Side-chain changes in a minibinder against a cyanobacterial hydrolase

A phenylalanine at the end of a target helix, surrounded by binder side chains, was the most distinctive residue of this site. The target was L-2-amino-thiazoline-4-carboxylic acid hydrolase from the Cyanobacteriota/Melainabacteria group, and the binder was a helical protein of 64 residues. Nothing here was made or tested; structures and outcomes alike were computed.

Target sequence: MTTATKQLIESKWNTQKIQEETARLLASQWMAAYGVICEHGEEAIKKFENVKRQEKVAYFKALKVTTPMELVKAMAEFEANVFGSKIEIWGDDKQAHLSYKTCGMWEALKKFGHMSKEQEEKMGAQFENCTSMFAKEFGFKGETKFEGENCATLTFIKE

Starting binder, the first running best: SFLRDMQKVLKKYGLSMVEFFALKRRAMLYGDEKAFEKLREIFNEVFKDEDLGVDFMMVMFQML

Here is the predicted structure of the unmutated complex.
Amino acid sequence: MTTATKQLIESKWNTQKIQEETARLLASQWMAAYGVICEHGEEAIKKFENVKRQEKVAYFKALKVTTPMELVKAMAEFEANVFGSKIEIWGDDKQAHLSYKTCGMWEALKKFGHMSKEQEEKMGAQFENCTSMFAKEFGFKGETKFEGENCATLTFIKE
Amino acid sequence: SFLRDMQKVLKKYGLSMVEFFALKRRAMLYGDEKAFEKLREIFNEVFKDEDLGVDFMMVMFQML
Repeated sequence: MTTATKQLIESKWNTQKIQEETARLLASQWMAAYGVICEHGEEAIKKFENVKRQEKVAYFKALKVTTPMELVKAMAEFEANVFGSKIEIWGDDKQAHLSYKTCGMWEALKKFGHMSKEQEEKMGAQFENCTSMFAKEFGFKGETKFEGENCATLTFIKE
Repeated sequence: SFLRDMQKVLKKYGLSMVEFFALKRRAMLYGDEKAFEKLREIFNEVFKDEDLGVDFMMVMFQML
């Protein structure tokens, strides 16, 4: 009688290892999806971006966010825990800010060469549209400023 | 549109959008230095056009 030995594998990784492997898998999956979706044209990209935004909004709404400060805190906690981002937040119930202190975009800019101030301003304006669309789902005005040596600063304002 | 501009640039380098994002994964997640140098070459080419460079950066750094 031949008996194959089964090995039960249970979770053994610490939290940091799990977070690192999960973030890598997530980023890899999204980059693969973007590559495929881009080949289907701009309407497909817009639909994908809209679905992503609505899923992100649903996540934060499930946390019962009602003020700008609550929103930036929840966003920063997600980014810091999932991706290891270093983020500063400040503000109050009317207006709040989120700024990345170390992020992949800044590191990539250093490796790809320097953008002009005009290009940084245009990039900030394009991010402002994305931020505004997200903020609107919470009844907030959203602004983004790209500041060169730092990554973007997001601002949410309750009108 | 930024998509057409990106595809035009990538065609110069013999890349589809799928291949570009594969290159991006190798460079940014796996530290592949050859992949990074290829991306830097493409970036420097498109960055001379102020609008095209910004569109490329938006695609390069798309996250959640």

Round 1 tried F43L in the binder's third helix, where Phe43 rested against target Phe112. Against the running best, F43L was predicted to give a poorer binder. The variant could not be placed reliably, but leucine may have been too small to replace a contact between aromatic rings.

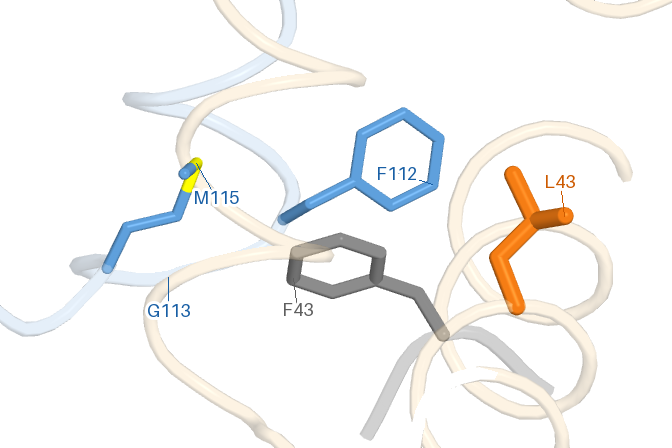
F43L overlaid on the earlier pose, with the old side chain gray, the new one orange, and target Phe112, Gly113 and Met115 blue. Each close-up shows one of several predicted models, with close polar atoms joined by dashes; a bond that most other predictions lack is treated as absent in the text.

Round 2 made F61N in the fourth helix, where binder Phe61 touched target Met105, Ala108 and Phe112. Modelled with the target, the variant seemed a weaker binder. Its pose was uncertain; a small polar amide possibly removed hydrophobic contact that this version of the binder needed.

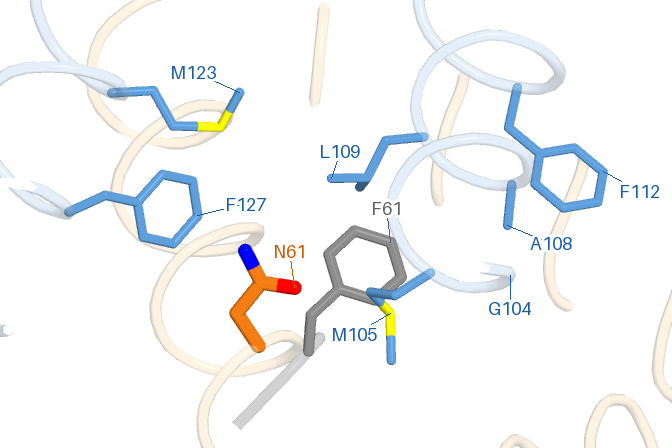
F61N with target Met105, Ala108, Leu109 and Phe112.

Round 3 introduced M58I on the same helix, where Met58 lay against target Gln126 and Phe127. With M58I, the binder was predicted to hold the target less firmly. No dependable structure emerged, though isoleucine, branched near the backbone, may have lacked methionine's flexible reach.

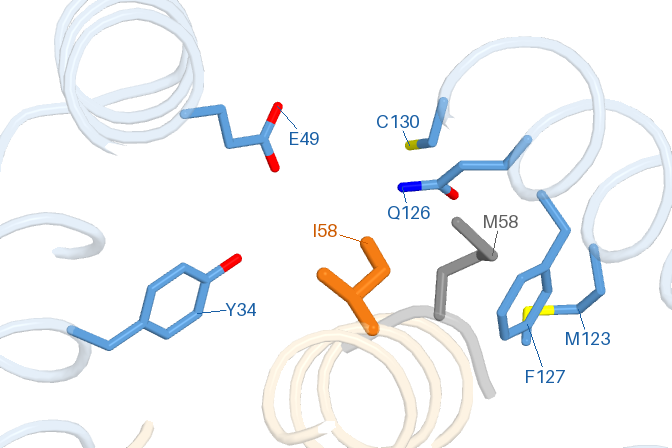
M58I with target Met123, Gln126 and Phe127.

Round 4 tried M63D at a fourth-helix residue that only grazed target Ala27. Computed binding came out weaker than for the running best. The new contacts were uncertain, and so faint an old one explained little. Aspartate's poor fit in helices may have contributed.

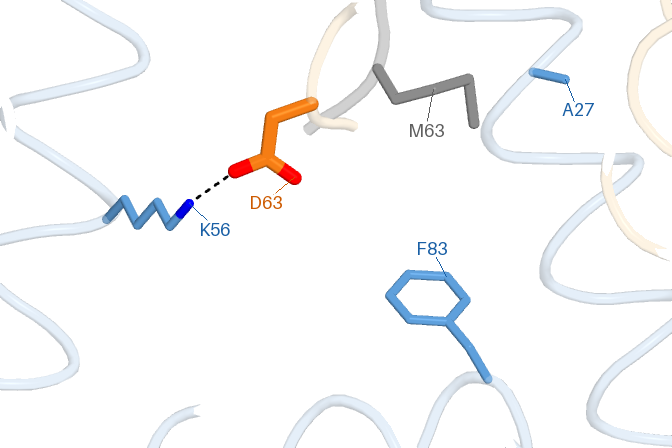
M63D with target Ala27, Lys56 and Phe83.

Round 5 placed L64R at the binder's C-terminus, where Leu64 hardly reached target Trp30. Swapping in L64R gave a far stronger predicted binder, which became the running best. Arg64 formed a salt bridge with target Glu79, hydrogen-bonded to Ser85 and lay against Phe83 and Met105. Arginine probably suited this spot because its long stem could cross hydrophobic surface and deliver a charge to polar partners. Elsewhere, binder Tyr30 gained a hydrogen bond to target Ser28, and binder Glu50 was no longer near the like charge of target Glu118.

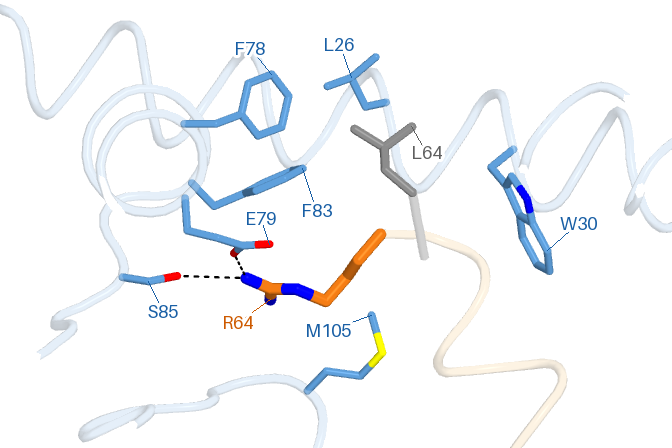
L64R with target Trp30, Glu79, Phe83, Ser85 and Met105.

Round 6 repeated F43L, now alongside Arg64, with binder Phe43 still against target Phe112. Introducing it led to far looser predicted binding. Again no trustworthy pose resulted, but losses in both backgrounds suggested that the aromatic ring mattered.

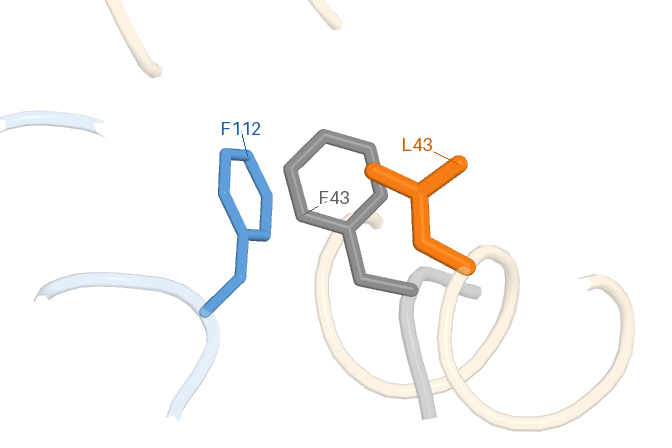
F43L beside target Phe112.

Round 7 made R64V, replacing the arginine that engaged target Glu79, Phe83, Ser85 and Met105. Against the running best, R64V was predicted to leave a far poorer binder. Its placement was unresolved, but short, uncharged valine can make neither the salt bridge nor a side-chain hydrogen bond, which likely explained the loss.

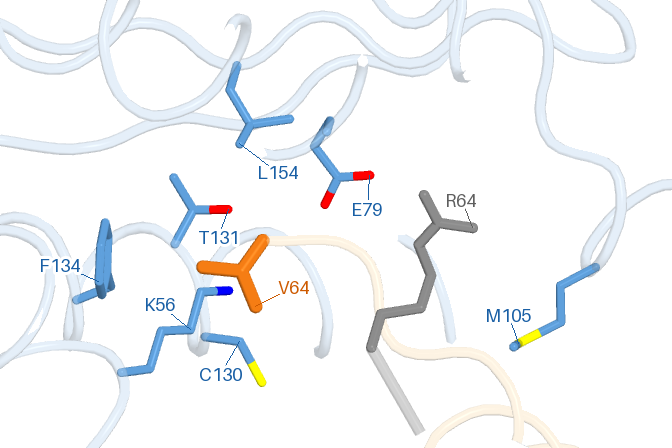
R64V overlaid on the earlier pose, with target Lys56, Glu79 and Met105.

Round 8 tried S1H at the binder's N-terminus, where Ser1 hydrogen-bonded to target Glu42. The modelled variant appeared to be a weaker binder. His1 merely brushed that glutamate, and although the backbone of binder Leu3 gained a hydrogen bond to it, this apparently did not replace the compact hydroxyl's contribution.

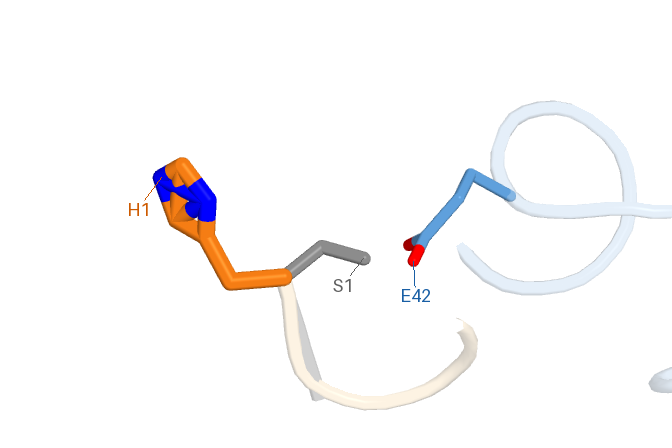
S1H beside target Glu42.

Round 9 introduced F36Q in the third helix, where binder Phe36 leaned on target Phe112. With F36Q, the binder was predicted to hold the target more firmly, and the mutation joined L64R in the running best. Gln36 kept the same partner, while binder Met28 and Phe43 gained contact with target Leu109, and binder Leu29 with target Arg24. Binder Met60 lost touch with target Trp30. Removing a bulky ring may have let the neighbouring side chains settle closer.

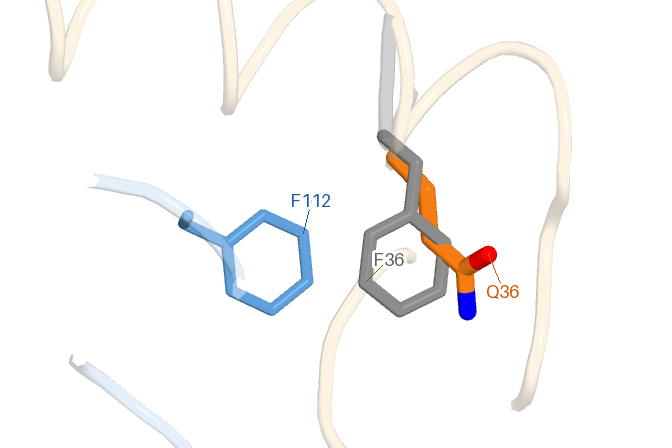
F36Q beside target Phe112.

Round 10 returned to F61N, with binder Phe61 now among target Met105, Trp106, Met123 and Phe127. Predicted binding came out about equal to the running best, which kept Phe61. Asn61 touched only Met105 and Phe127 of that group. The mutation had been costly in round 2, so the interface had perhaps come to depend less on this ring as it gained support elsewhere.

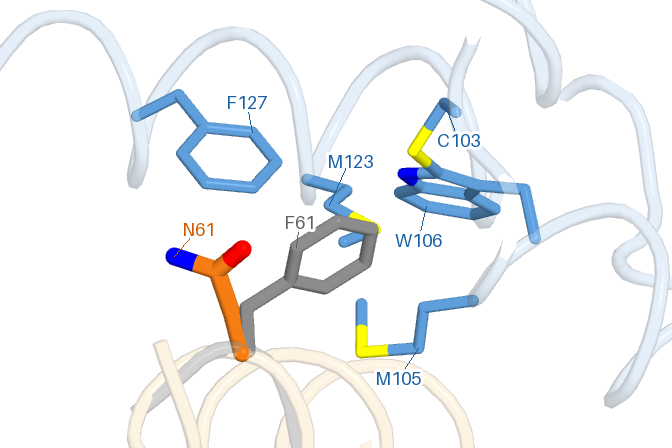
F61N with target Met105, Trp106, Met123 and Phe127.

Round 11 made V59Y in the fourth helix, where binder Val59 sat against target Tyr34. The swap left a far weaker predicted binder. Tyr59 made a backbone hydrogen bond with that tyrosine, but binder Met28 lost target Ala108 and Leu109, and binder Leu29 lost target Arg24. The larger ring may have shifted the binder enough to loosen its second helix from the target.

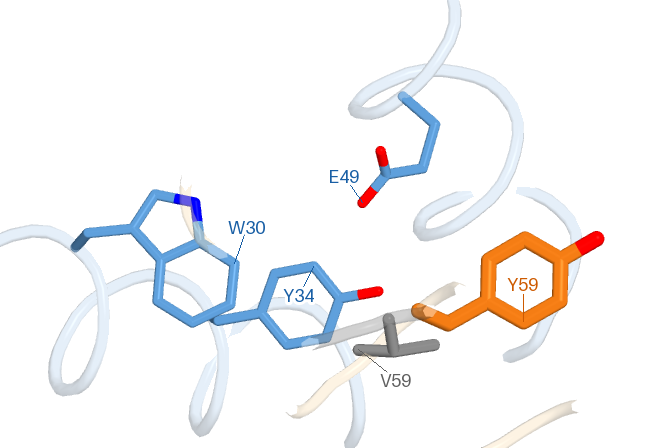
V59Y with target Trp30, Tyr34 and Glu49.

Round 12 tried F61M, again replacing the ring that met target Met105, Trp106, Met123 and Phe127. On introducing it, predicted binding held steady, and the running best stood. Met61 traded target Met123 for Leu109 and kept the other partners, suggesting that a flexible hydrophobic chain could fill much the same space.

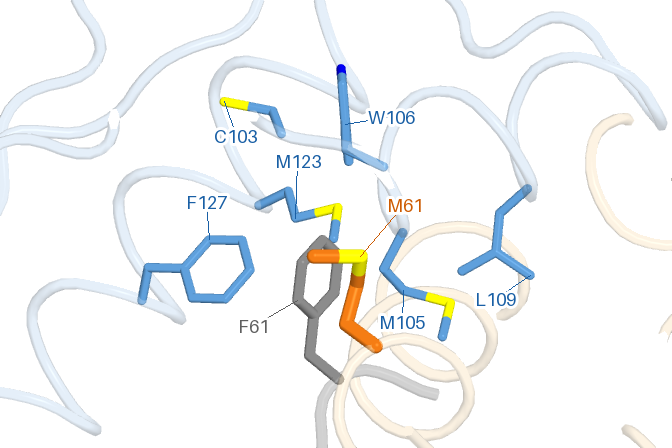
F61M with target Met105, Trp106, Leu109 and Phe127.

Round 13 placed G53P in the fourth helix, where binder Gly53 had only glancing contact with target Gln119. Against the running best, G53P was predicted to make a far poorer binder. No reliable arrangement was found. Proline lacks the backbone hydrogen that helical bonding requires, so it probably distorted this heavily used helix.

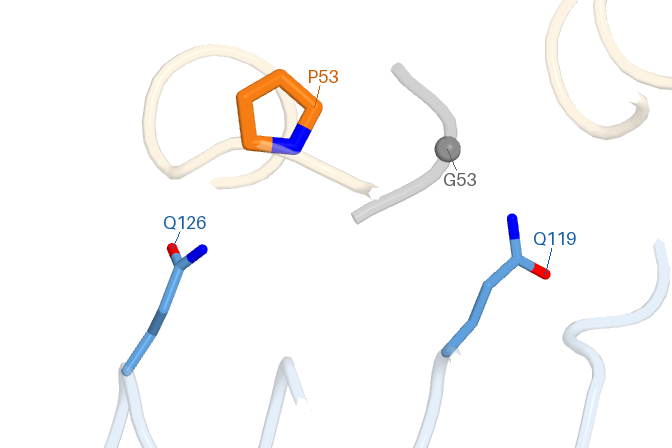
G53P overlaid on the earlier pose, with target Gln119 and Gln126.

Round 14 made L3P in the first helix, where binder Leu3 nestled against target Cys38, Gly41, Glu42 and Ile45. The modelled variant seemed a far weaker binder. Its position on the target remained doubtful; proline may have both given up leucine's fit and disturbed the local backbone.

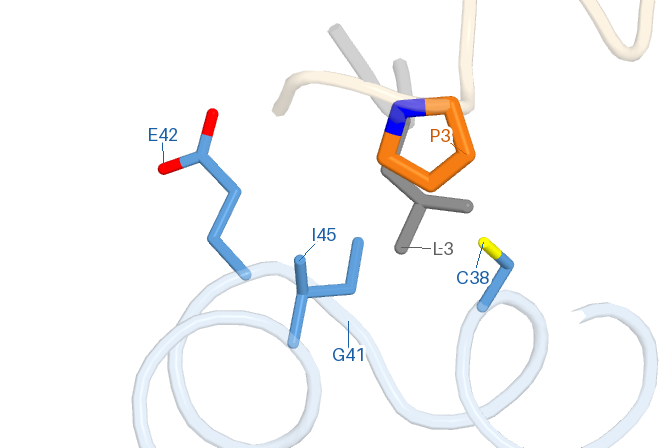
L3P with target Cys38, Gly41, Glu42 and Ile45.

Round 15 introduced K24M in the second helix, where binder Lys24 lay along target Met31. With K24M, the binder was predicted to hold the target far more firmly, and this became the running best. Met24 kept the same partner. Binder Met60 gained target Met105 and binder Met63 gained target Ala27, while some contacts lapsed, including binder Phe61 with target Trp106. The contacts alone did not explain so large a gain, but methionine plausibly offered lysine's reach without the cost of burying a charge against a hydrophobic surface.

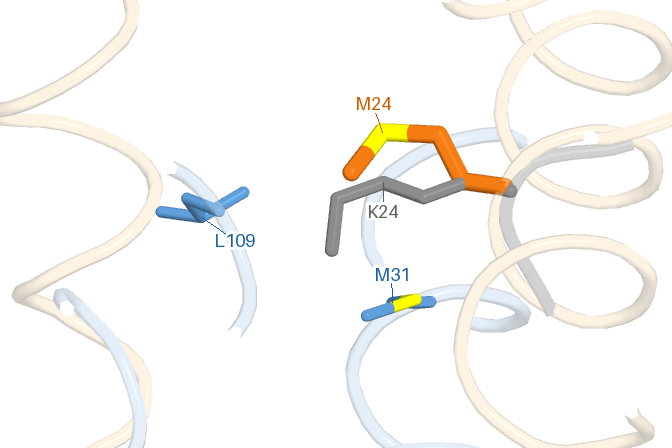
K24M with target Met31 and Leu109.

Round 16 tried L3F, with binder Leu3 still against target Cys38, Gly41, Glu42 and Ile45. Computed binding came out weaker than for the running best. Phe3 lost target Gly41, while binder Leu29 parted from target Arg24 and binder Met58 from target Met123. Together with L3P, this suggested that leucine's particular shape mattered here.

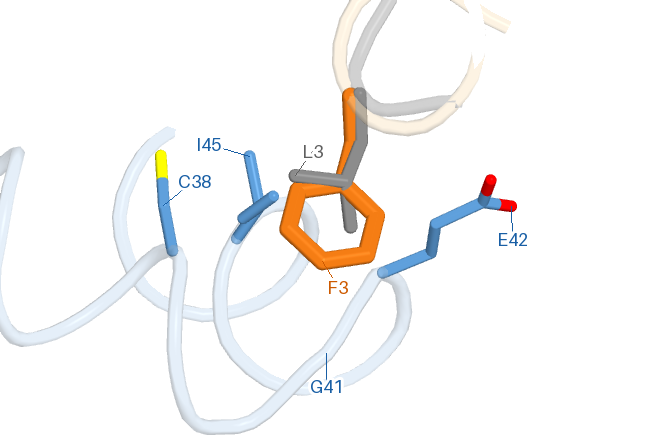
L3F with target Cys38, Gly41, Glu42 and Ile45.

Round 17 made M63E, where binder Met63 now touched target Ala27, Trp30, Met31 and Met105. Swapping in M63E left an about equally good predicted binder, and it was not carried forward. Glu63 kept target Ala27 and Trp30 and made a backbone hydrogen bond with target Lys52. Binder Met60 regained target Trp30 and binder Phe61 regained target Trp106, perhaps offsetting the lost packing. Glutamate is longer and more at home in a helix than round 4's aspartate, although the background also differed.

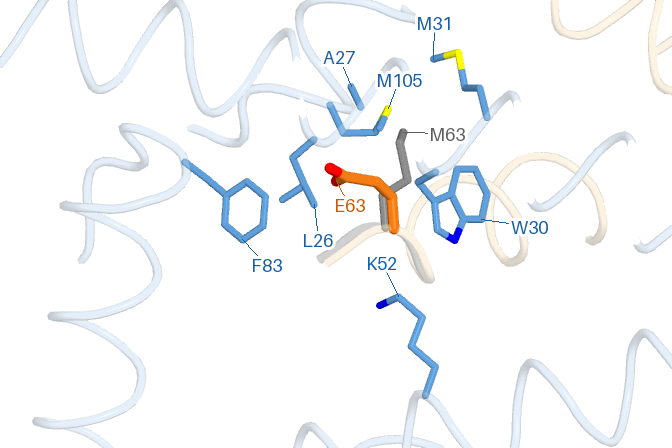
M63E with target Ala27, Trp30, Met31, Lys52 and Met105.

The best design overall was K24M+F36Q+L64R, predicted to bind far better than the start.

Its sequence: SFLRDMQKVLKKYGLSMVEFFALMRRAMLYGDEKAQEKLREIFNEVFKDEDLGVDFMMVMFQMR

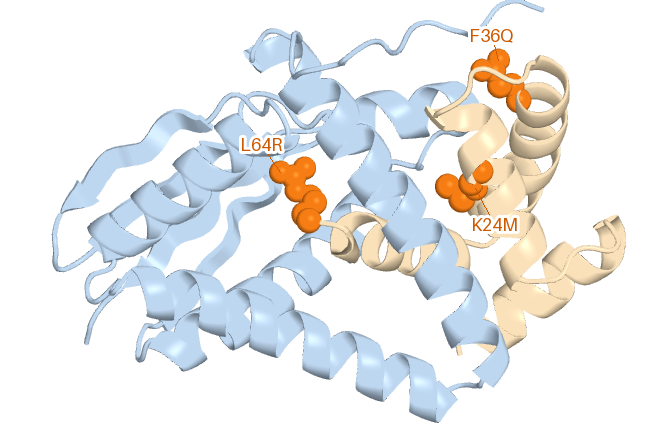
The final complex, with the target pale blue, the binder pale orange and the side chains of K24M+F36Q+L64R as orange spheres.

The predictions favored a long, positively charged side chain at binder position 64, reaching target Glu79 and Ser85, and an uncharged, flexible one at position 24 against target Met31. Around target Phe112, they preferred an aromatic ring at binder position 43 but the slimmer glutamine at 36. They also favored keeping binder Ser1 for its hydrogen bond to target Glu42, Leu3 for its fit beside target Gly41, Met58 against target Gln126 and Phe127, and compact Val59 against target Tyr34.

Binder positions 61 and 63 were more forgiving in the improved backgrounds, accepting methionine or asparagine at 61 and glutamate at 63 without predicted gain, although Asn61 and Asp63 had each set back the starting design. The predictions argued against proline at binder positions 3 and 53, bulky rings at 3 and 59, and a short hydrophobic residue at 64.